Q: The target is a YopX protein domain-containing protein from Chryseobacterium: MGLKQPYKIRVSFDDIGHGETAAEEFFYNNEHFNGYLVFDYHPNGTIMYEEEIRNGVVMGWVNEYYDNGIMKREKICVYSIQNSIMFRTFDEDGKETDFGLLISPETYEQYLSEYHLLD

The starting design is a minibinder of 93 residues: MNLTYEERQAKQRAESEKAMAEARALLASDETDPEEFLRRVRVIVYHARRNIDVRELVVQVVGVVFSDDPMDADSIQRIRRLLEQILATLEAQ

The two are predicted to dock like this:
């Protein structure tokens, strides 16, 4: 069972602005972006991969989808996609196939609340 | 601005080809000057930044490039190894 992620707007990588120094900093309408940045789409137009951006940097949910729209993998990252605190994977029917916490359960629950990572 | 699937694929292929060309050139060189090395690395990661198959590798390179730590020989070799992995992944596509 996947966690209920907050609603946020989505912007395609083709429409996002980037920092001048090639740093991982994202802008939309000349402001630091807040929402989901869609990196790529399946041939049928559905979302393949997206990362949540808060104040211009990767923070929150990182999601991968099958071409039928079902979640393939969801993970929570704090300040970098290299710093995952939880992951969950699913098969093409939406059944959970794996789950892992990468930090203590107590710290995980603290981060969920502190960073408002659930809807 | 909505690109067609074909237009998006062509753009992605063009960016990947640029990243591969720059990575091949840098990895073939003996460049040890940190400022010139980093300038060339930034070009590579800029062109590879949207490719999801190398996304985590690109973020690791960016982390080293934009750290406050001095760019020493160990850091340059770490980046070279990451670029080899990026290049191998892009070439396999």
């Amino acid at each position: 069972m996947g966690l209920k992620q907050p609603y946020k707007i989505r912007v395609s990588f083709d429409d996002i602005g980037h920092g001048e120094t090639a740093a991982e900093e994202f802008f939309y309408n000349n402001e630091h972006f807040n929402g989901y940045l869609v990196f790529d789409y399946h041939p049928n137009g559905t979302i393949m991969y997206e990362e949540e951006i808060r104040n211009g940097v990767v923070m929150g949910w990182v999601n991968e989808y099958y071409d039928n729209g079902i979640m393939k993998r969801e993970k929570i990252c704090v300040y970098s996609i290299q710093n995952s605190i939880m992951f969950r994977t699913f098969d093409e029917d939406g059944k959970e196939t794996d789950f892992g916490l990468l930090i203590s359960p107590e710290t995980y629950e603290q981060y969920l609340s502190e960073y408002h990572l659930l809807d | 601005m909505n690109l067609t699937y074909e237009e998006r694929q062509a753009k992605q292929r063009a960016e990947s080809e640029k990243a591969m060309a720059e990575a091949r050139a840098l990895l073939a060189s003996d460049e040890t000057d940190p400022e010139e090395f980093l300038r060339r690395v930034r070009v590579i990661v800029y062109h590879a930044r949207r490719n999801i198959d190398v996304r985590e590798l690109v973020v690791q390179v960016v982390g080293v490039v934009f750290s406050d730590d001095p760019m020493d020989a160990d850091s340059i070799q770490r980046i070279r190894r990451l670029l080899e992995q990026i290049l191998a992944t892009l070439e396999a596509q």

Where do they meet?

A: The binder's helices and loops lie against strands and loops of the target. The site mixes hydrophobic target residues, including F13, F39, Y41 and I81, with acidic ones such as D14, E24 and E51. All structures and binding effects discussed here are inferred by computation, and none is measured.

Q: What does R8E do in the first round?

A: Binder R8, in helix 1, rests against target Y41. With glutamate there, predicted affinity decreases sharply, and no reliable bound arrangement emerges. A negative charge is probably unwelcome near target D14 and D40. The starting design remains the incumbent, the best so far and the basis for the next variant.

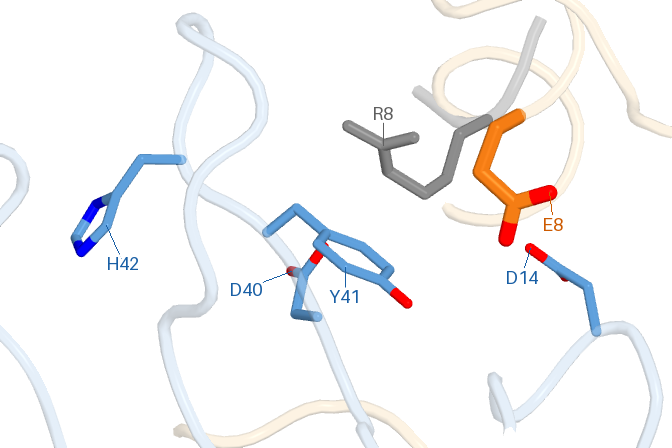
R8E laid onto the earlier pose near target D14, D40, Y41 and H42, with the old side chain gray, the new one orange and target residues blue. Dashes in these pictures mark polar contacts in a single prediction; some don't hold up in repeat predictions, and the text doesn't count them.

Q: And R8V, at the same position?

A: This again replaces the arginine lying on target Y41, and it is predicted to be severely damaging. The binder cannot be placed with confidence. Valine is neutral, so charge repulsion cannot be the whole story here; arginine's reach or its flat guanidinium group may matter too.

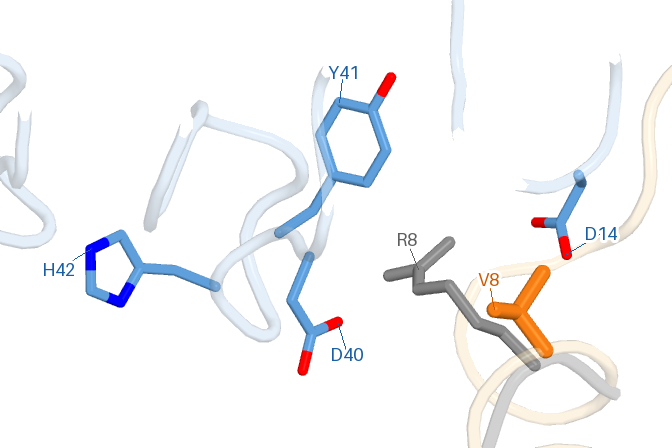
R8V overlaid on the earlier pose, with target D14, D40, Y41 and H42.

Q: What about R50K?

A: Binder R50, in the loop between helices 2 and 3, touches target F13, forms a salt bridge with D14 and hydrogen-bonds to the F39 backbone. The variant is expected to be a weaker binder. Lysine keeps only the F13 contact, suggesting that it gives up polar interactions without replacing them. Elsewhere, binder V62 meets target A22, while binder E56 loses its salt bridge to target K75.

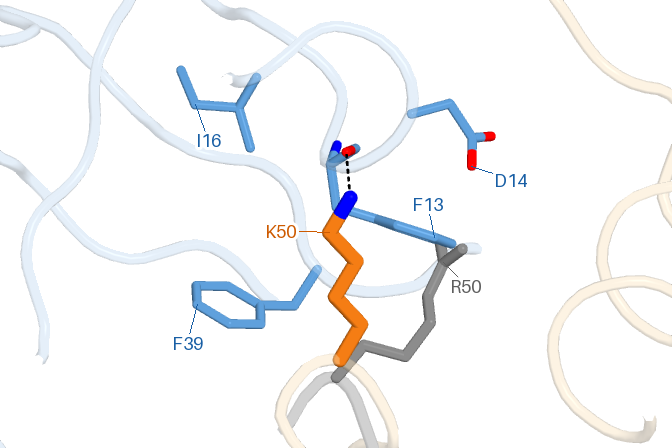
R50K beside target F13, D14, I16 and F39.

Q: How does E56Y fare?

A: In helix 3, binder E56 pairs with target K75 and leans on I81. Predicted affinity is essentially unchanged, so the incumbent stays. Tyrosine hydrogen-bonds to K75 and lies against target I81 and Q82, which may offset the missing salt bridge. Binder R50 also loses its bond to the target F39 backbone.

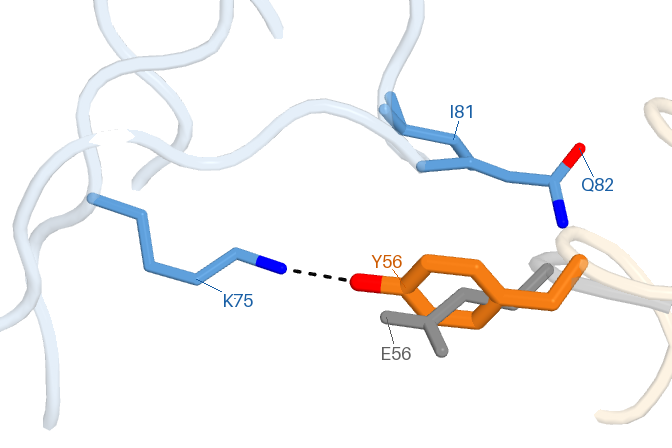
E56Y with target K75, I81 and Q82.

Q: What happens with M1S?

A: The binder's N-terminal methionine only grazes target D14 and D15. Serine is predicted to be advantageous, and this variant becomes the incumbent. S1 makes a backbone hydrogen bond with target D15. A small polar residue may settle against this acidic loop more easily than a long hydrophobic one.

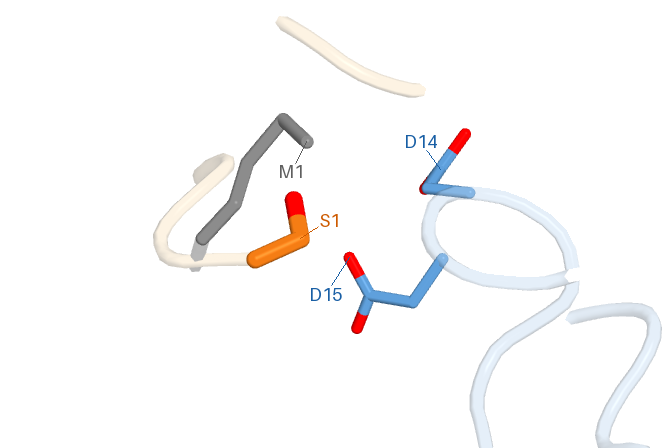
M1S next to target D14 and D15.

Q: The next round combines R8K and G63D. What follows?

A: Binder R8 sits on target Y41, whereas G63 in helix 3 has no steady partner. The pair is predicted to destabilize the complex greatly. The binder shifts, leaving K8 just brushing target D14 and Y41, and D63 hardly reaching target Q82. Losing arginine is a plausible cause, but the added aspartate could contribute.

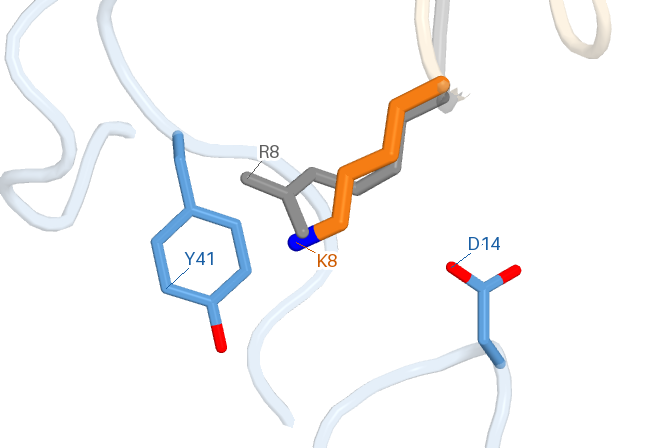
R8K near target D14 and Y41.

Q: What is the effect of Y5V?

A: Binder Y5, in helix 1, lies against target H42 and P43. The valine variant is expected to be a far weaker binder, and its position on the target is uncertain. A short, beta-branched side chain may fail to reach this target loop, and it also suits a helix poorly.

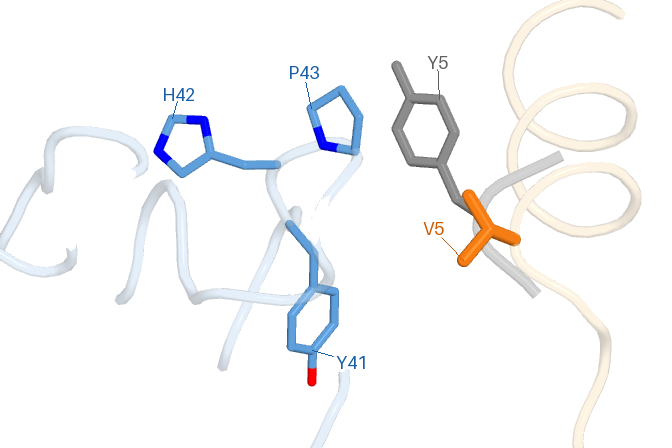
Y5V superimposed on the earlier pose, with target Y41, H42 and P43.

Q: And L3V together with I52W?

A: Binder L3, in the N-terminal loop, touches target D14, and I52 in helix 3 nestles among target F39, M48 and Y49. Predicted affinity decreases steeply, with no dependable model of the complex. Tryptophan may be too large for the space isoleucine fills, although neither substitution is tested alone.

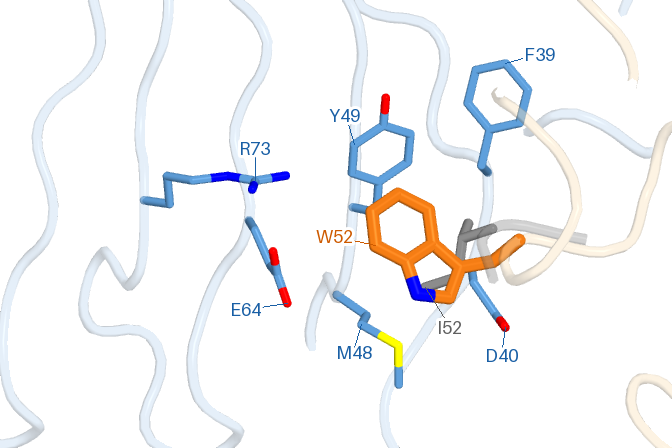
I52W among target F39, D40, M48, Y49, E64 and R73.

Q: What comes of Y5K with Y46F?

A: Binder Y5 contacts target H42 and P43, while Y46 in helix 2 contacts target A22. Together the substitutions are predicted to be highly damaging. The binding geometry is unresolved, so contacts cannot show whether the cost comes from losing the ring at position 5, the hydroxyl at 46, or both.

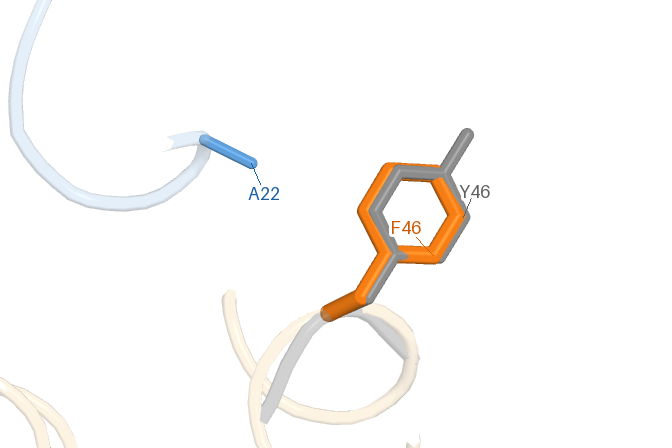
Y46F laid onto the earlier pose beside target A22.

Q: How about R8N and F66L?

A: Binder R8 rests on target Y41, and F66 in helix 3 on target T21. This combination is predicted to destabilize the complex severely, and it yields no trustworthy placement. Asparagine lacks arginine's length and charge, which fits the other results at position 8, though leucine's share is unknown.

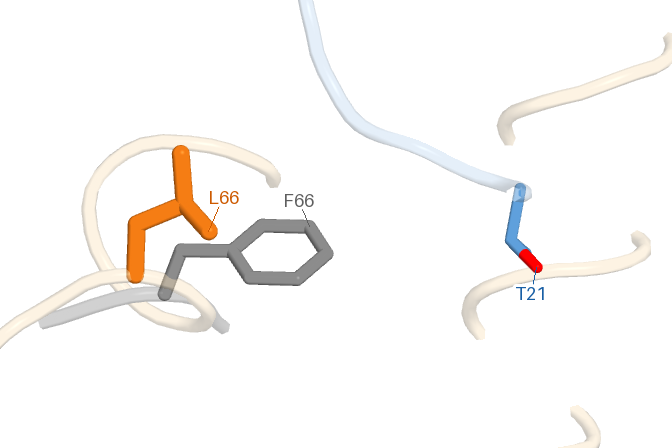
F66L beside target T21.

Q: What does R50K do now that the incumbent carries S1?

A: Binder R50 still engages target F13, D14 and the F39 backbone. This time the decrease in predicted affinity is large, and the binder finds no convincing position. Lysine's amine probably cannot reproduce the spread of hydrogen bonds that arginine offers.

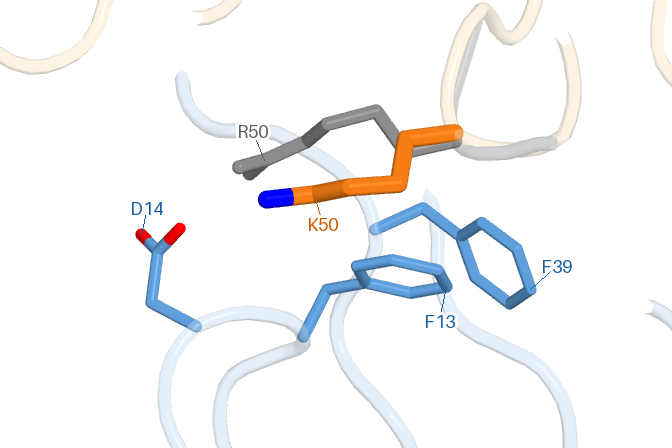
R50K overlaid on the earlier pose, with target F13, D14 and F39.

Q: And F66E on its own?

A: The ring of binder F66 lies against target T21. Predicted affinity increases with glutamate, so E66 joins S1 in the incumbent. The new side chain scarcely reaches T21, and the contacts do not explain the gain. Possibly a polar residue is more comfortable at this edge of the interface.

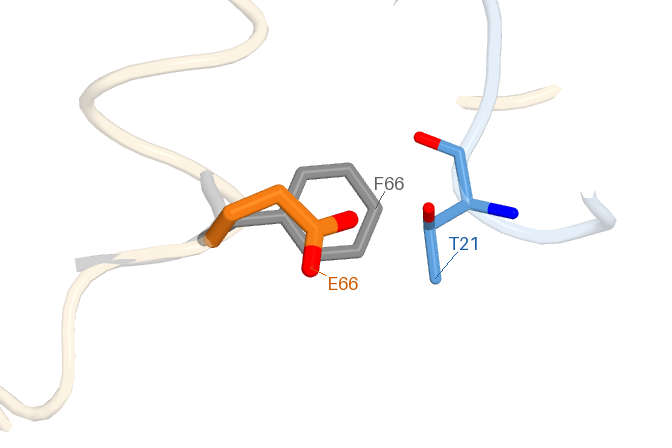
F66E next to target T21.

Q: What does Q9R change?

A: Binder Q9, in helix 1, makes only glancing contact with target D40. Arginine is predicted to be tolerated, with no clear gain, and is not carried forward. It forms a salt bridge with D40, while binder E56 loses contact with target I81. The new ion pair may do little more than repay the cost of shedding water.

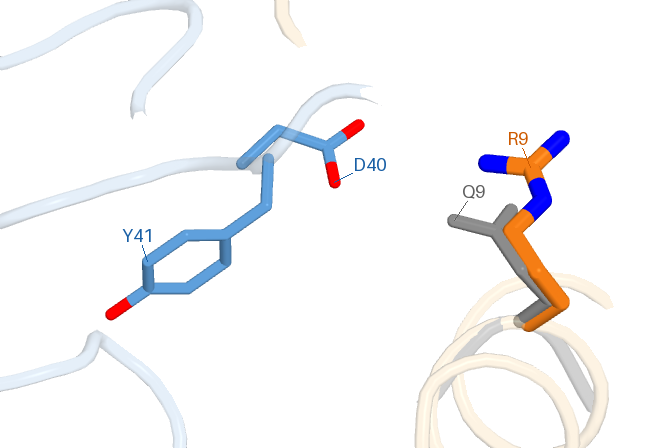
Q9R with target D40 and Y41.

Q: How does R50K behave with both S1 and E66 present?

A: Binder R50 has the same target partners, F13, D14 and the F39 backbone. The variant is expected to be a much weaker binder. Lysine keeps the F13 contact and here even the D14 salt bridge, but misses the backbone bond. Positive charge at this position therefore seems insufficient by itself.

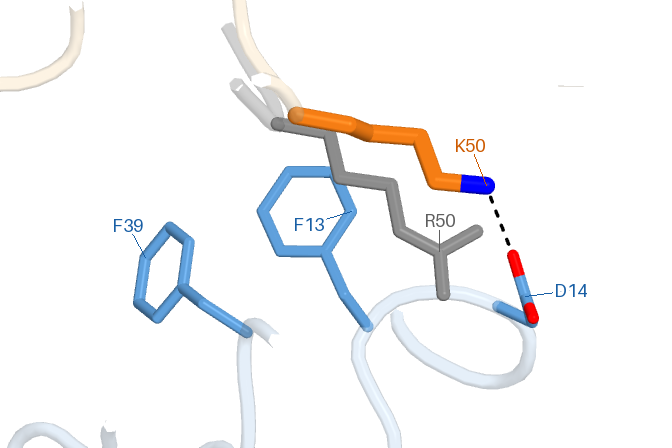
R50K near target F13, D14 and F39.

Q: What about Q12K combined with R50W?

A: Binder Q12, in helix 1, only skims target D40, while R50 holds target F13, D14 and the F39 backbone. The pair is predicted to stabilize the complex, and both enter the incumbent.

W50 spreads over a largely hydrophobic patch of target F13, I16, H18, F26, L37 and F39. K12 touches target F13, forms a salt bridge with D40 and takes over the hydrogen bond to the F39 backbone. Binder S1 gains a hydrogen bond to target D14, and binder Y5 and R8 gain contacts with target Y41 and F13, respectively. In exchange, binder K11 loses its salt bridge to target D14, and binder R49 lets go of target F13 and H18. Tryptophan plausibly buries more nonpolar surface while lysine assumes part of arginine's polar role, but neither can be credited alone.

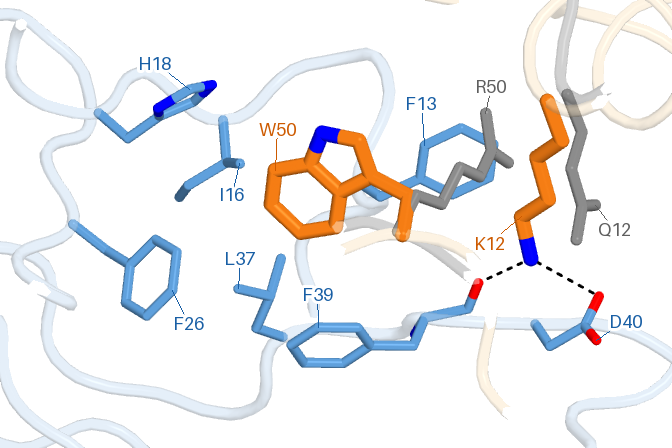
R50W and Q12K with target F13, I16, H18, F26, L37, F39 and D40.

Q: Where does E66Q lead?

A: In this incumbent, binder E66 lies against target A22 and A23. Predicted affinity holds about level, and glutamate stays. Glutamine keeps the A23 contact, and binder R42 now touches target T21. The negative charge at position 66 thus appears dispensable.

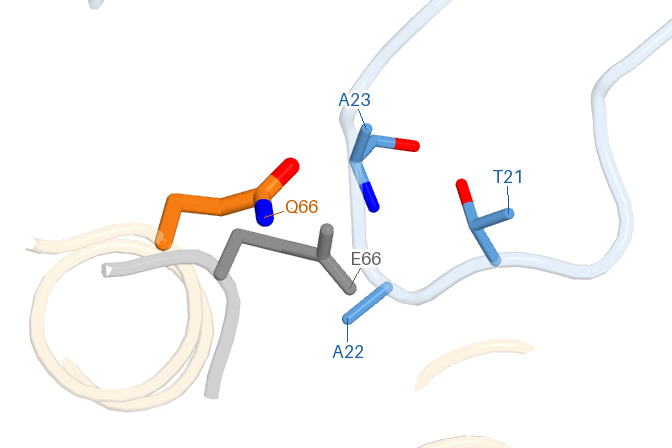
E66Q beside target T21, A22 and A23.

Q: What happens with Y5K alone?

A: Binder Y5 now covers target Y41, H42 and P43. Lysine is predicted to be tolerated, though it does not displace the incumbent. K5 reaches target G45. Binder Q9 gains a hydrogen bond to the target H42 backbone, and binder R49 gains one to target H18. Binder K12 trades its target F13 and F39 contacts for packing against D40, and binder R8 stops packing against target D14.

Lysine is longer and more helix-friendly than valine, which may let it stand in for the ring. Its earlier pairing with Y46F involves a different incumbent, so this result does not pin that loss on Y46F.

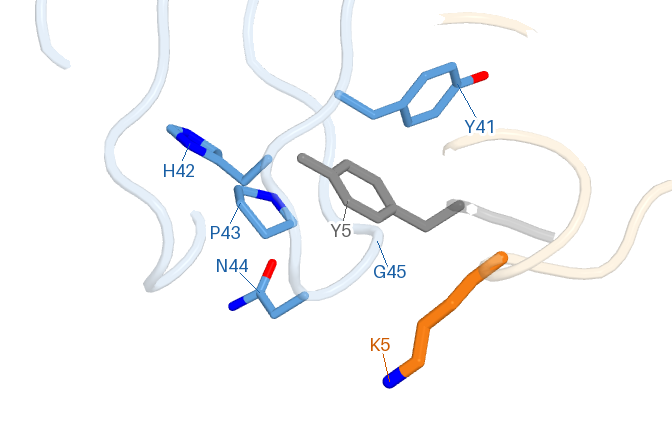
Y5K with target Y41, H42, P43, N44 and G45.

Q: And L3Y with K12W?

A: Binder L3 touches target D14, and K12 engages target F13, D40 and the F39 backbone. Predicted affinity decreases, so neither is kept. Y3 still meets D14, but W12 retains only F13. Binder I52, Q60 and V65 lose contact with target F39, Q82 and A22, respectively, while binder R49 gains a hydrogen bond to the target A23 backbone. Losing lysine's polar bonds is a likely cause, although L3Y may play a part.

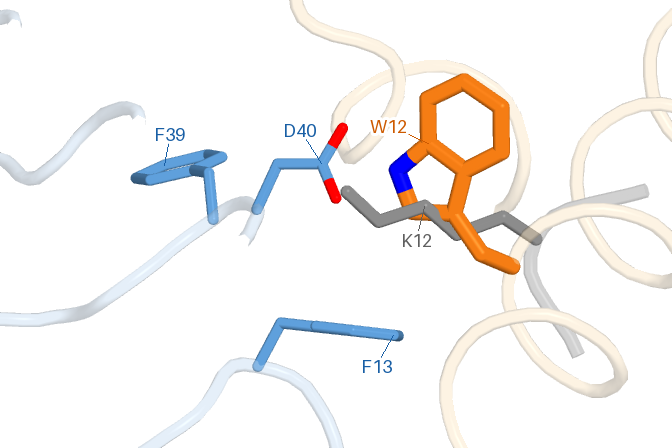
K12W near target F13, F39 and D40.

Q: How does Q60Y compare with the incumbent?

A: Binder Q60, in helix 3, rests on target Q82. The variant is expected to bind about equally well and is not adopted. Tyrosine only brushes Q82. Binder Y46 gains target E20, and binder E56 gains packing against target I81 and a backbone hydrogen bond with Q82. Meanwhile binder V62 loses target E24, and binder V65 and E66 lose target A22. These changes may roughly cancel.

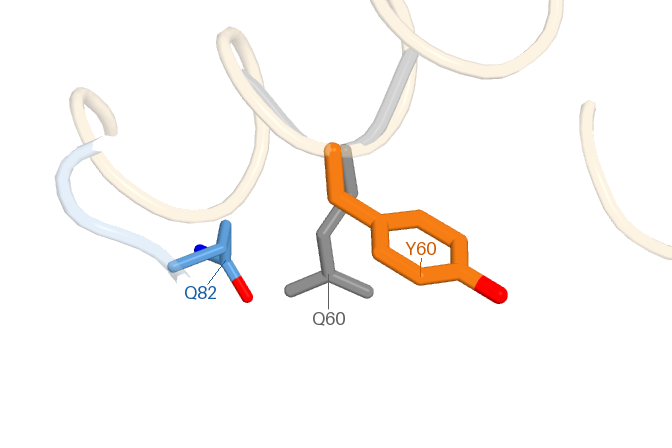
Q60Y beside target Q82.

Q: Which design ranks highest overall?

A: The one carrying M1S, Q12K, R50W and F66E. Its interface is modelled with confidence, and it is expected to be a far stronger binder than the start. Its sequence is: SNLTYEERQAKKRAESEKAMAEARALLASDETDPEEFLRRVRVIVYHARWNIDVRELVVQVVGVVESDDPMDADSIQRIRRLLEQILATLEAQ

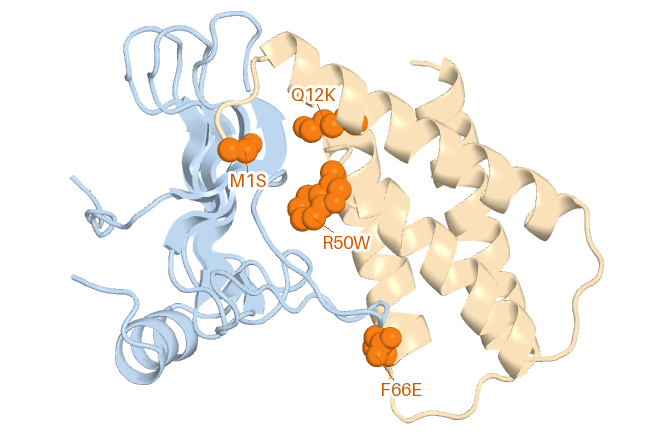
The whole final complex, with the target pale blue, the binder pale orange and side chains that differ from the start as orange spheres.

Q: What does this target want from a binder?

A: The predictions favor a hydrophobic center flanked by positive side chains that meet the target's acids. At the center, binder W50 covers the patch around target F13, F26 and F39, in partnership with binder K12, which engages target D40 and the F39 backbone. Binder I52 fits beside them against target F39 and Y49. Position 8 favors arginine, lying on target Y41 and pairing with D14.

Binder R55 forms salt bridges with target E24 and E51, and binder V59 rests on target I81 and Q82, though no round tests either. At the margins, the predictions prefer serine at binder position 1 and a polar glutamate or glutamine at 66. Positions 9, 56 and 60 allow some variation, and position 5 accepts tyrosine or, with K12 and W50 present, lysine.

They disfavor replacing binder R8, putting valine at 5 or putting lysine at 50. Tryptophan at 12 or 52 also looks risky, though that evidence comes only from paired substitutions.